# Mutations in a minibinder against Gordonia ribonuclease P protein

The starting design is a 64-residue minibinder that sets two helices and a strand against the protein component of Gordonia ribonuclease P. All structures and binding effects described here come from computation, not measurement.

Target sequence: MTAPRHRISRGSDFSRTLRTGVRVSARDFVLHASPVPPVWPDDSRIRRDVALHGGPWLGLIVSKAVGPAVTRHAVARRLRAAFTATMDSCPSPETYVVVRAHRSAAQRSSVELAEQLEAAWRHPRLAAGARR

Starting design: MSDLKISDFAEEFEGLSPDQAEGFALWLRFVLADDYYVEGPFENLTREEWAAQIRRTARELRAE

The two are predicted to dock like this:
């Protein structure tokens, strides 16, 4: 189980990624991607929560428009599985990734979401960052 | 159900840059609305635990 090691754990990392991250739109979600900052704002830590395993790290936001709680949890589970299955294709491993699921994500399997994530990893804005 | 509103955290916006304030407001919209589920350490938080996390987020942003 690798989910805890690849999850965004700080609200500030969510906030920054949502505002300043590179945005890539897929059919059923929007992906925001932001590099891990070089200096941690937490003076008790230097980069321990991300340095142990490398990235990328996932944050999920699922709108209630997706459906009732059981449907929202299922969508989150499918997106986590899709992220885990495809994260090695992320061109820059030192990256926070926030995925915001649209209502339409409720109609998708984890395989269909993984196909969209694979395409997102190849998007020019993300791929350009990886060439550095 | 939830009584927490963005206005309850007005003081937390002090000291944030314009970009930080916009990101914080956007994140607050997602976490305070009954309409969203945010994965990770934020699952199943009580109202008071959410307020503490929101205030911590502002402190973290100011430290950047």
């Amino acid at each position: 189980m690798t989910a805890p090691r690849h999850r965004i754990s700080r609200g500030s990392d969510f906030s920054r990624t949502l505002r300043t991250g590179v945005r890539v739109s897929a059919r059923d979600f929007v992906l925001h991607a932001s590099p891990v900052p070089p200096v941690w704002p937490d003076d008790s830590r230097i980069r321990r929560d991300v340095a142990l395993h490398g990235g990328p790290w996932l944050g999920l936001i699922v709108s209630k428009a997706v459906g009732p709680a059981v449907t929202r949890h299922a969508v989150a589970r499918r997106l986590r599985a899709a992220f885990t299955a495809t994260m090695d294709s992320c061109p820059s491993p030192e990256t926070y990734v926030v995925v915001r699921a649209h209502r339409s994500a409720a109609q998708r399997s984890s395989v269909e979401l993984a196909e969209q994530l694979e395409a997102a990893w190849r998007h020019p804005r993300l791929a350009a960052g990886a060439r550095r | 159900m939830s009584d927490l509103k963005i206005s309850d955290f007005a003081e937390e916006f002090e000291g944030l840059s314009p970009d930080q304030a916009e990101g914080f407001a956007l994140w607050l919209r997602f976490v305070l609305a009954d309409d969203y589920y945010v994965e990770g350490p934020f699952e199943n938080l009580t109202r008071e635990e959410w307020a503490a996390q929101i205030r911590r987020t502002a402190r973290e942003l100011r430290a950047e």

The binder's strand pairs with the backbone of target Leu60 and Val62. Its second helix lays Trp27 and Phe30 across a hydrophobic patch comprising target Phe14, Leu18 and Ile61, while its third covers target Arg10 to Ser12. Acidic side chains meet the surrounding target arginines. Each variant is made from the reference, the best design so far.

## D35N, Y37P, P41G

With D35N, Y37P and P41G, the binder is predicted to bind less tightly. No reliable pose emerges. Proline lacks an amide hydrogen and may disrupt the backbone pairing that binder Tyr37 makes with target Val62.

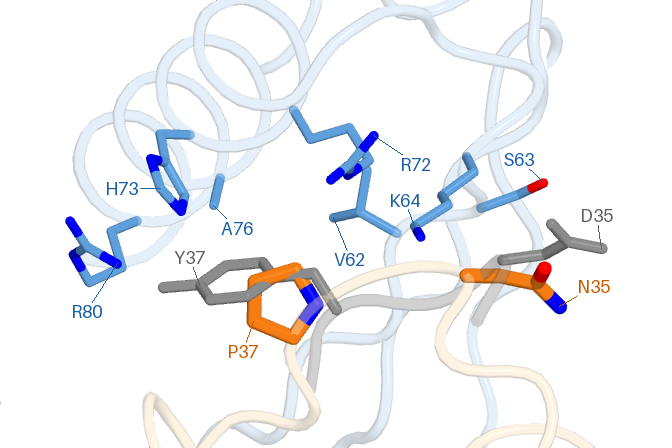
Y37P and D35N laid onto the starting pose near target Val62 and Lys64, with old side chains gray, new ones orange and target residues blue. In every panel, a dashed line is a polar contact in that particular model; the text follows the consensus of the predictions, so the two can differ.

## W27T, Y37D

If W27T and Y37D are made, predicted binding improves greatly. Binder Asp37 keeps the backbone pairing but trades tyrosine's packing against target Val62, His73 and Ala76 for a salt bridge to target Arg72. Binder Thr27 touches only target Phe14, whereas tryptophan also reaches Gly11, Ser15 and Leu18.

Elsewhere, binder Asp34 gains a salt bridge to target Lys64, and binder Pro41 gains contact with target Arg10 and Gly11 as its neighbor Phe42 loses packing. The smaller threonine may let the binder settle differently, though the two effects are not separated. This variant becomes the reference.

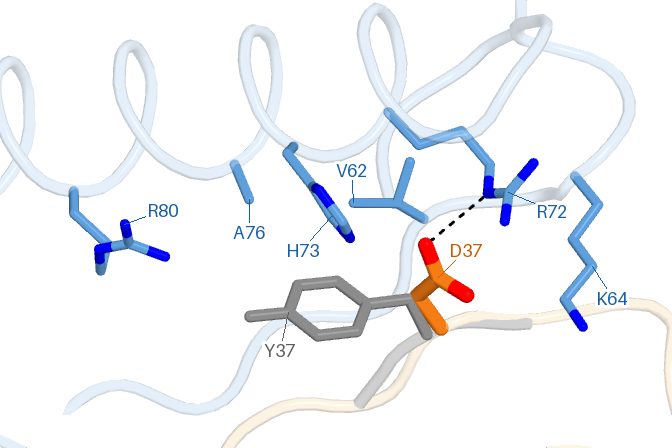
Y37D beside target Val62, Arg72, His73 and Ala76.

## F30Y, D35N, Q53E

The combination of F30Y, D35N and Q53E yields a binder predicted to be about as tight as the reference, which stays. Binder Tyr30 preserves the ring's packing against target Leu18, Ile61 and Arg100, and binder Asn35 keeps the backbone hydrogen bond to target Lys64. Binder position 53 only grazes the target with either side chain.

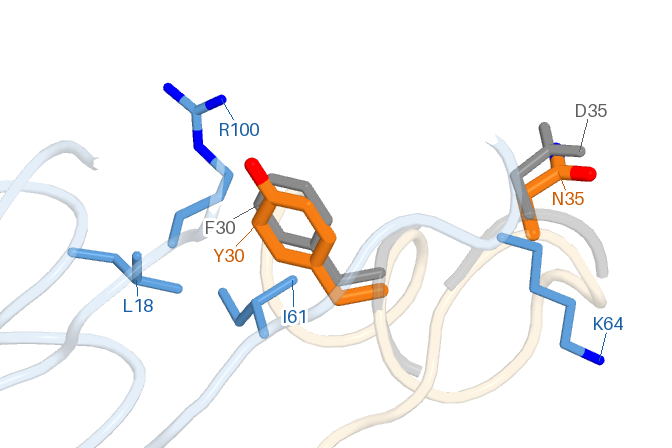
F30Y and D35N with target Leu18, Ile61, Lys64 and Arg100.

## D19E, T27W, D35N

Versus the reference, the D19E, T27W, D35N variant is predicted to be much weaker. Binder Trp27 regains target Gly11 and Ser15, but the salt bridges from binder positions 19 and 34 to target Arg19 and Lys64 disappear, as does backbone pairing with target Val62 and Lys64. The bulky indole may displace the strand.

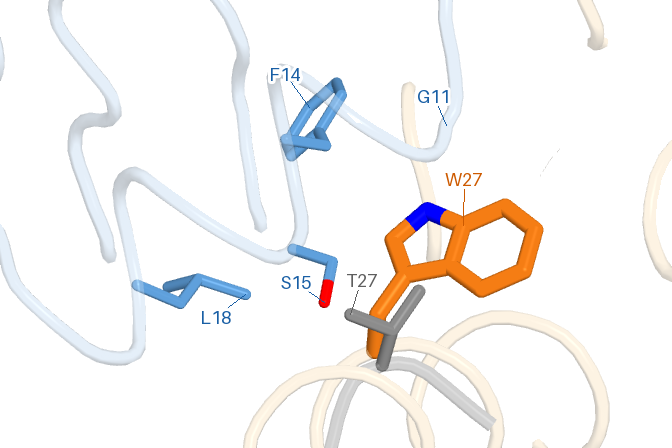
T27W against target Gly11, Phe14, Ser15 and Leu18.

## D37G, E43D, E64K

With D37G, E43D and E64K, modelled binding is far weaker, and the binder cannot be placed reliably. The original acids pair with target Arg72, Arg7 and Arg16, respectively. Removing, shortening and reversing these charged groups plausibly erodes attraction to a basic surface.

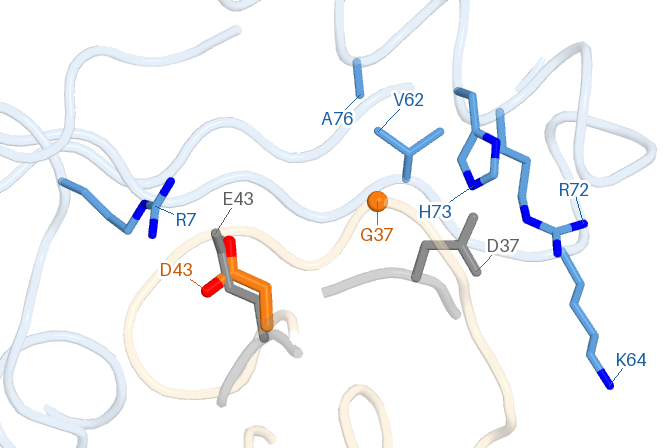
D37G and E43D near target Arg72 and Arg7.

## D19E, D37L, P41G

If D19E, D37L and P41G are made, binding is expected to be severely compromised. Binder Glu19 and Leu37 still touch target Arg19 and Arg72, but without salt bridges. Binder Gly41 gains a backbone hydrogen bond to target Ile8 while giving up proline's packing along Ile8 to Gly11 and Phe14, apparently a poor exchange.

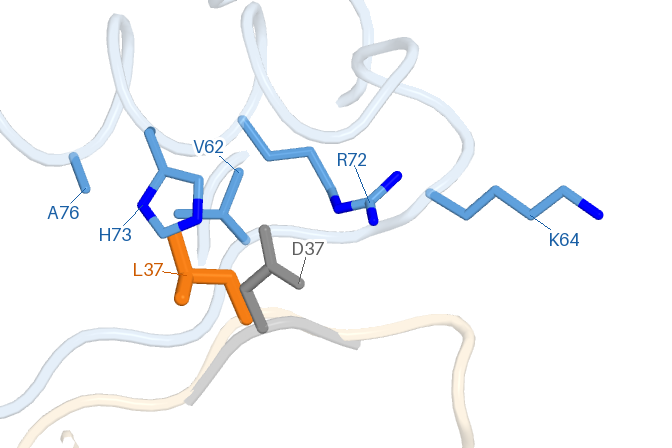
D37L beside target Val62, Arg72 and His73.

## D19Y, F30P, D37K

Together, D19Y, F30P and D37K give a much looser predicted binder, with an uncertain pose. Lysine brings a positive charge toward target Arg72, tyrosine cannot form the salt bridge to target Arg19, and proline probably distorts the binder's second helix.

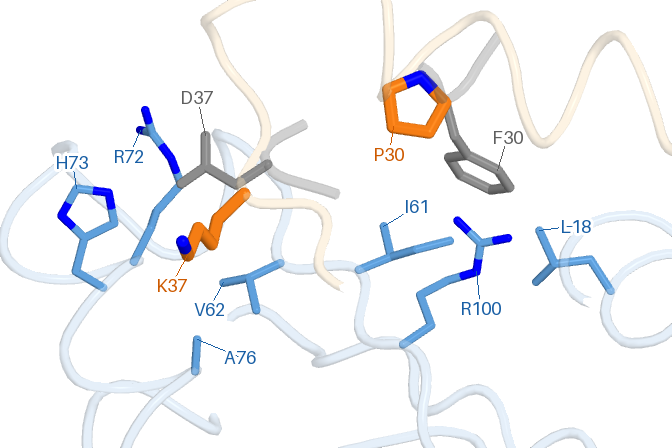
D37K and F30P with target Arg72, Leu18, Ile61 and Arg100.

## F30Y, D35N

Versus the reference, the F30Y, D35N variant is predicted to bind about equally well, and is not retained. The existing contacts persist, and the hydroxyl of binder Tyr30 adds a hydrogen bond to target Arg100 without evident benefit. The similar result with Q53E included suggests that this peripheral mutation matters little.

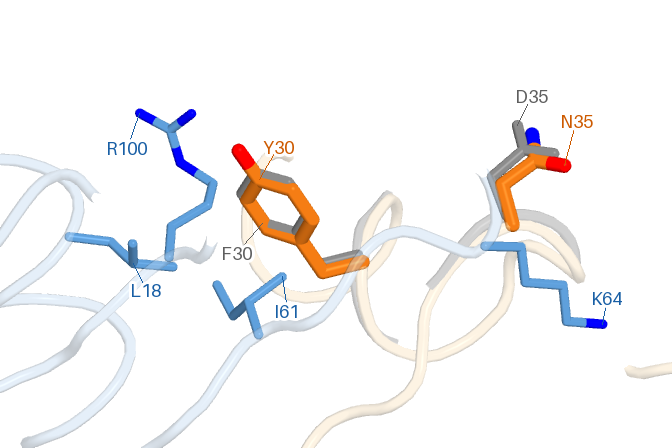
F30Y and D35N near target Arg100 and Lys64.

## E22Y, D34W, Y36V

With E22Y, D34W and Y36V, the binder is expected to hold far less tightly, and its position is unresolved. Aromatics replace the acids that pair with target Arg19 and Lys64, while valine may be too short to reproduce the packing of binder Tyr36 against target Ile61 and Ser63.

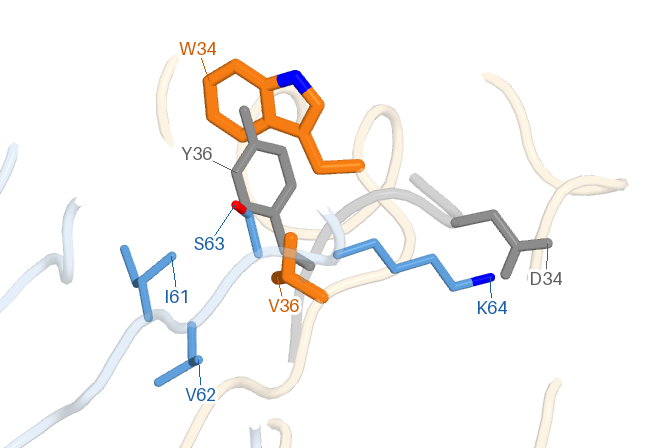
Y36V and D34W along target Ile61 to Lys64.

## F30Y, W50H, E64Q

If F30Y, W50H and E64Q are made, predicted binding improves. Binder Gln64 replaces a salt bridge to target Arg16 with a hydrogen bond and removes a negative charge near target Asp13, possibly relieving repulsion. Binder Tyr30 again hydrogen-bonds to target Arg100. Binder position 50 has no persistent target contact, so contacts cannot explain any contribution from it. All three mutations enter the reference.

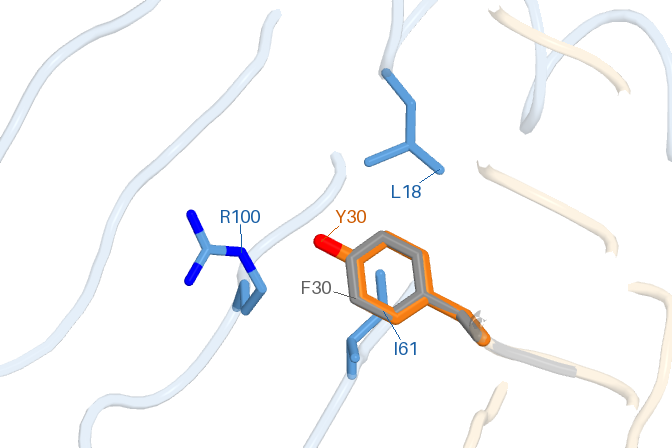
F30Y among target Leu18, Ile61 and Arg100.

## F42S, E60Y

Pairing F42S with E60Y produces a much looser binder in the prediction, with no dependable placement. Binder Glu60 forms a salt bridge to target Arg10 and hydrogen-bonds to target Ser12, a network tyrosine is unlikely to reproduce. F42S also removes the ring resting on target Gly11.

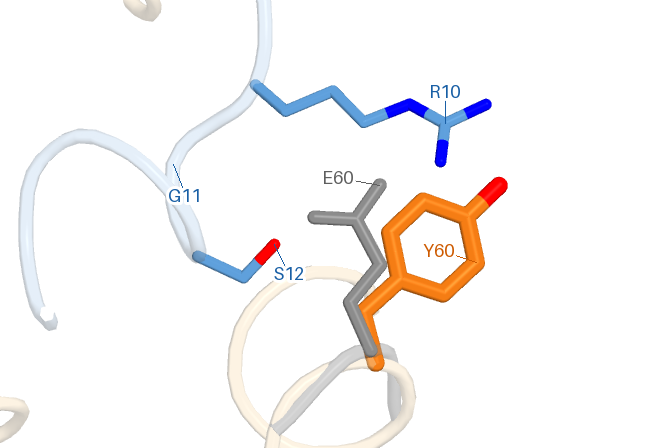
E60Y beside target Arg10, Gly11 and Ser12.

## T27W, D35E, Q53E

Versus the reference, the T27W, D35E, Q53E variant is computed to be far weaker. Tryptophan covers more of the target but forfeits the hydrogen bond that binder Thr27 now makes to target Ser15. Binder Pro41 and Phe42 lose contact with target Gly11, again suggesting crowding by the indole. Binder Glu35 keeps its backbone bond, and Glu53 makes no lasting contact.

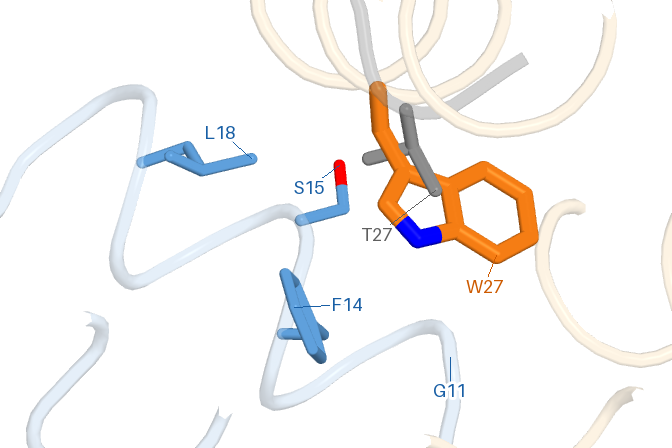
T27W near target Gly11, Phe14 and Ser15.

## D19E, T27K, Q53K

With D19E, T27K and Q53K, predicted affinity falls sharply and no clear binding mode remains. Lysine may fit poorly in threonine's place beside target Phe14 and Ser15, and both lysines add positive charge facing a basic protein. D19E may also disturb the salt bridge to target Arg19.

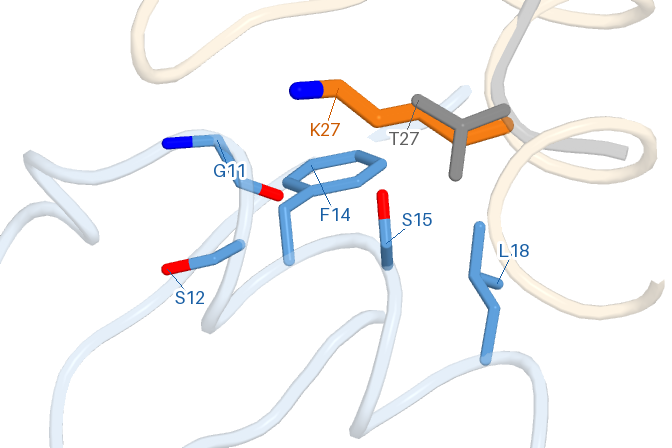
T27K near target Phe14, Ser15 and Leu18.

## T27F, Y36D, P41G

If T27F, Y36D and P41G are made, binding is predicted to suffer greatly, leaving the pose in doubt. Phenylalanine adds bulk and cannot replace threonine's hydrogen bond to target Ser15. The other mutations remove rings that lie against target Ile61 and Phe14, probably costing hydrophobic packing.

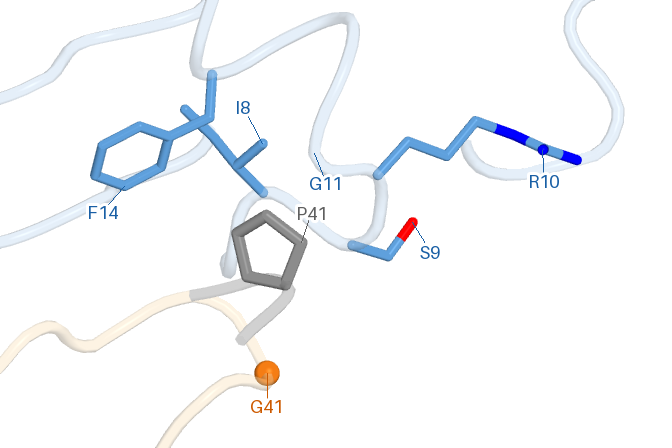
P41G beside target Ile8 to Gly11 and Phe14.

## G23N, E39L, T57N

Combining G23N, E39L and T57N gives a far looser modelled binder without a trustworthy pose. Leucine cannot keep the salt bridges from binder Glu39 to target Arg7 and Arg80. The asparagines may fit poorly where the binder's helices approach target Ser15 and Gly11.

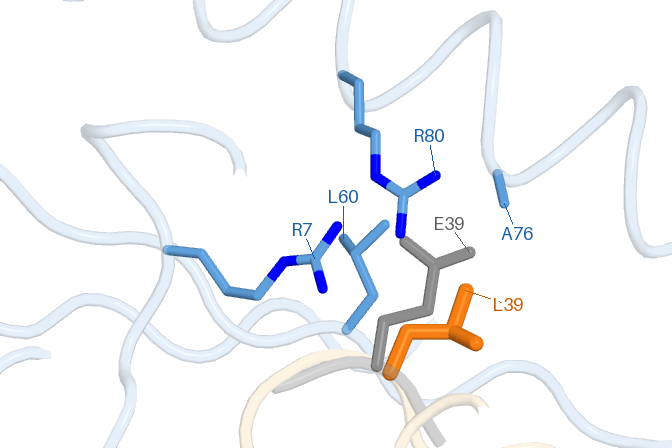
E39L with target Arg7, Leu60 and Arg80.

## Y30F, D37Y, Q64E

Versus the reference, the Y30F, D37Y, Q64E variant is predicted to be weaker. Binder Tyr37 packs more broadly but loses the salt bridge to target Arg72, suggesting that charge matters more than coverage here. However, the hydrogen bond to target Arg100 also disappears, and binder Glu64, while regaining its salt bridge to target Arg16, returns a negative charge beside target Asp13.

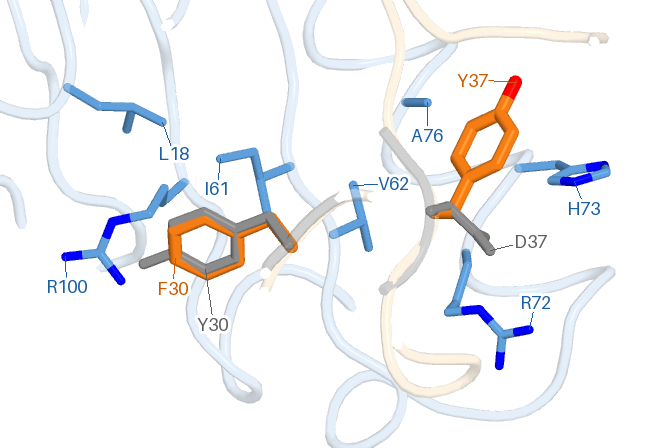
D37Y and Y30F with target Arg72, His73, Leu18 and Arg100.

## The design with W27T, F30Y, Y37D, W50H and E64Q

The best design carries these five mutations, has a confidently modelled interface and is predicted to bind far better than the start.

Final sequence: MSDLKISDFAEEFEGLSPDQAEGFALTLRYVLADDYDVEGPFENLTREEHAAQIRRTARELRAQ

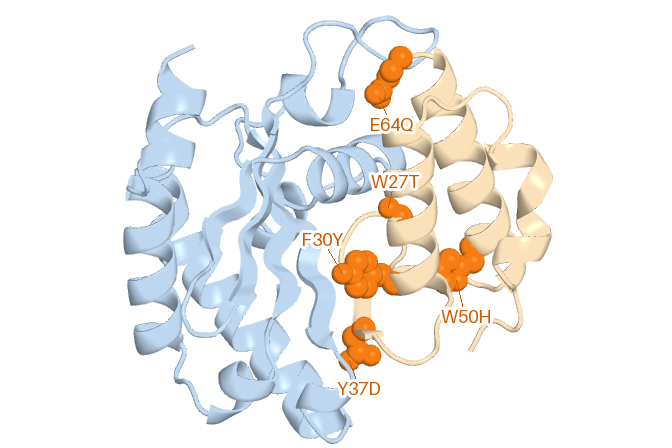
The final complex, with the target pale blue, the binder pale orange and mutated side chains as orange spheres.

The predictions favor a binder strand paired with target Leu60 and Val62, supported by acids at binder positions 19, 22, 34, 37, 39, 43 and 60 that meet the target's basic side chains. Neutral glutamine appears to suit position 64, where target Asp13 adjoins Arg16.

For packing, they favor aromatics at binder positions 30 and 36, proline at 41 and a small, polar threonine at 27. Because mutations come in groups, these preferences are inferred, but the predictions argue against bulk at 27, added positive charge, loss of the well-placed acids, and new prolines or glycines within the pairing strand.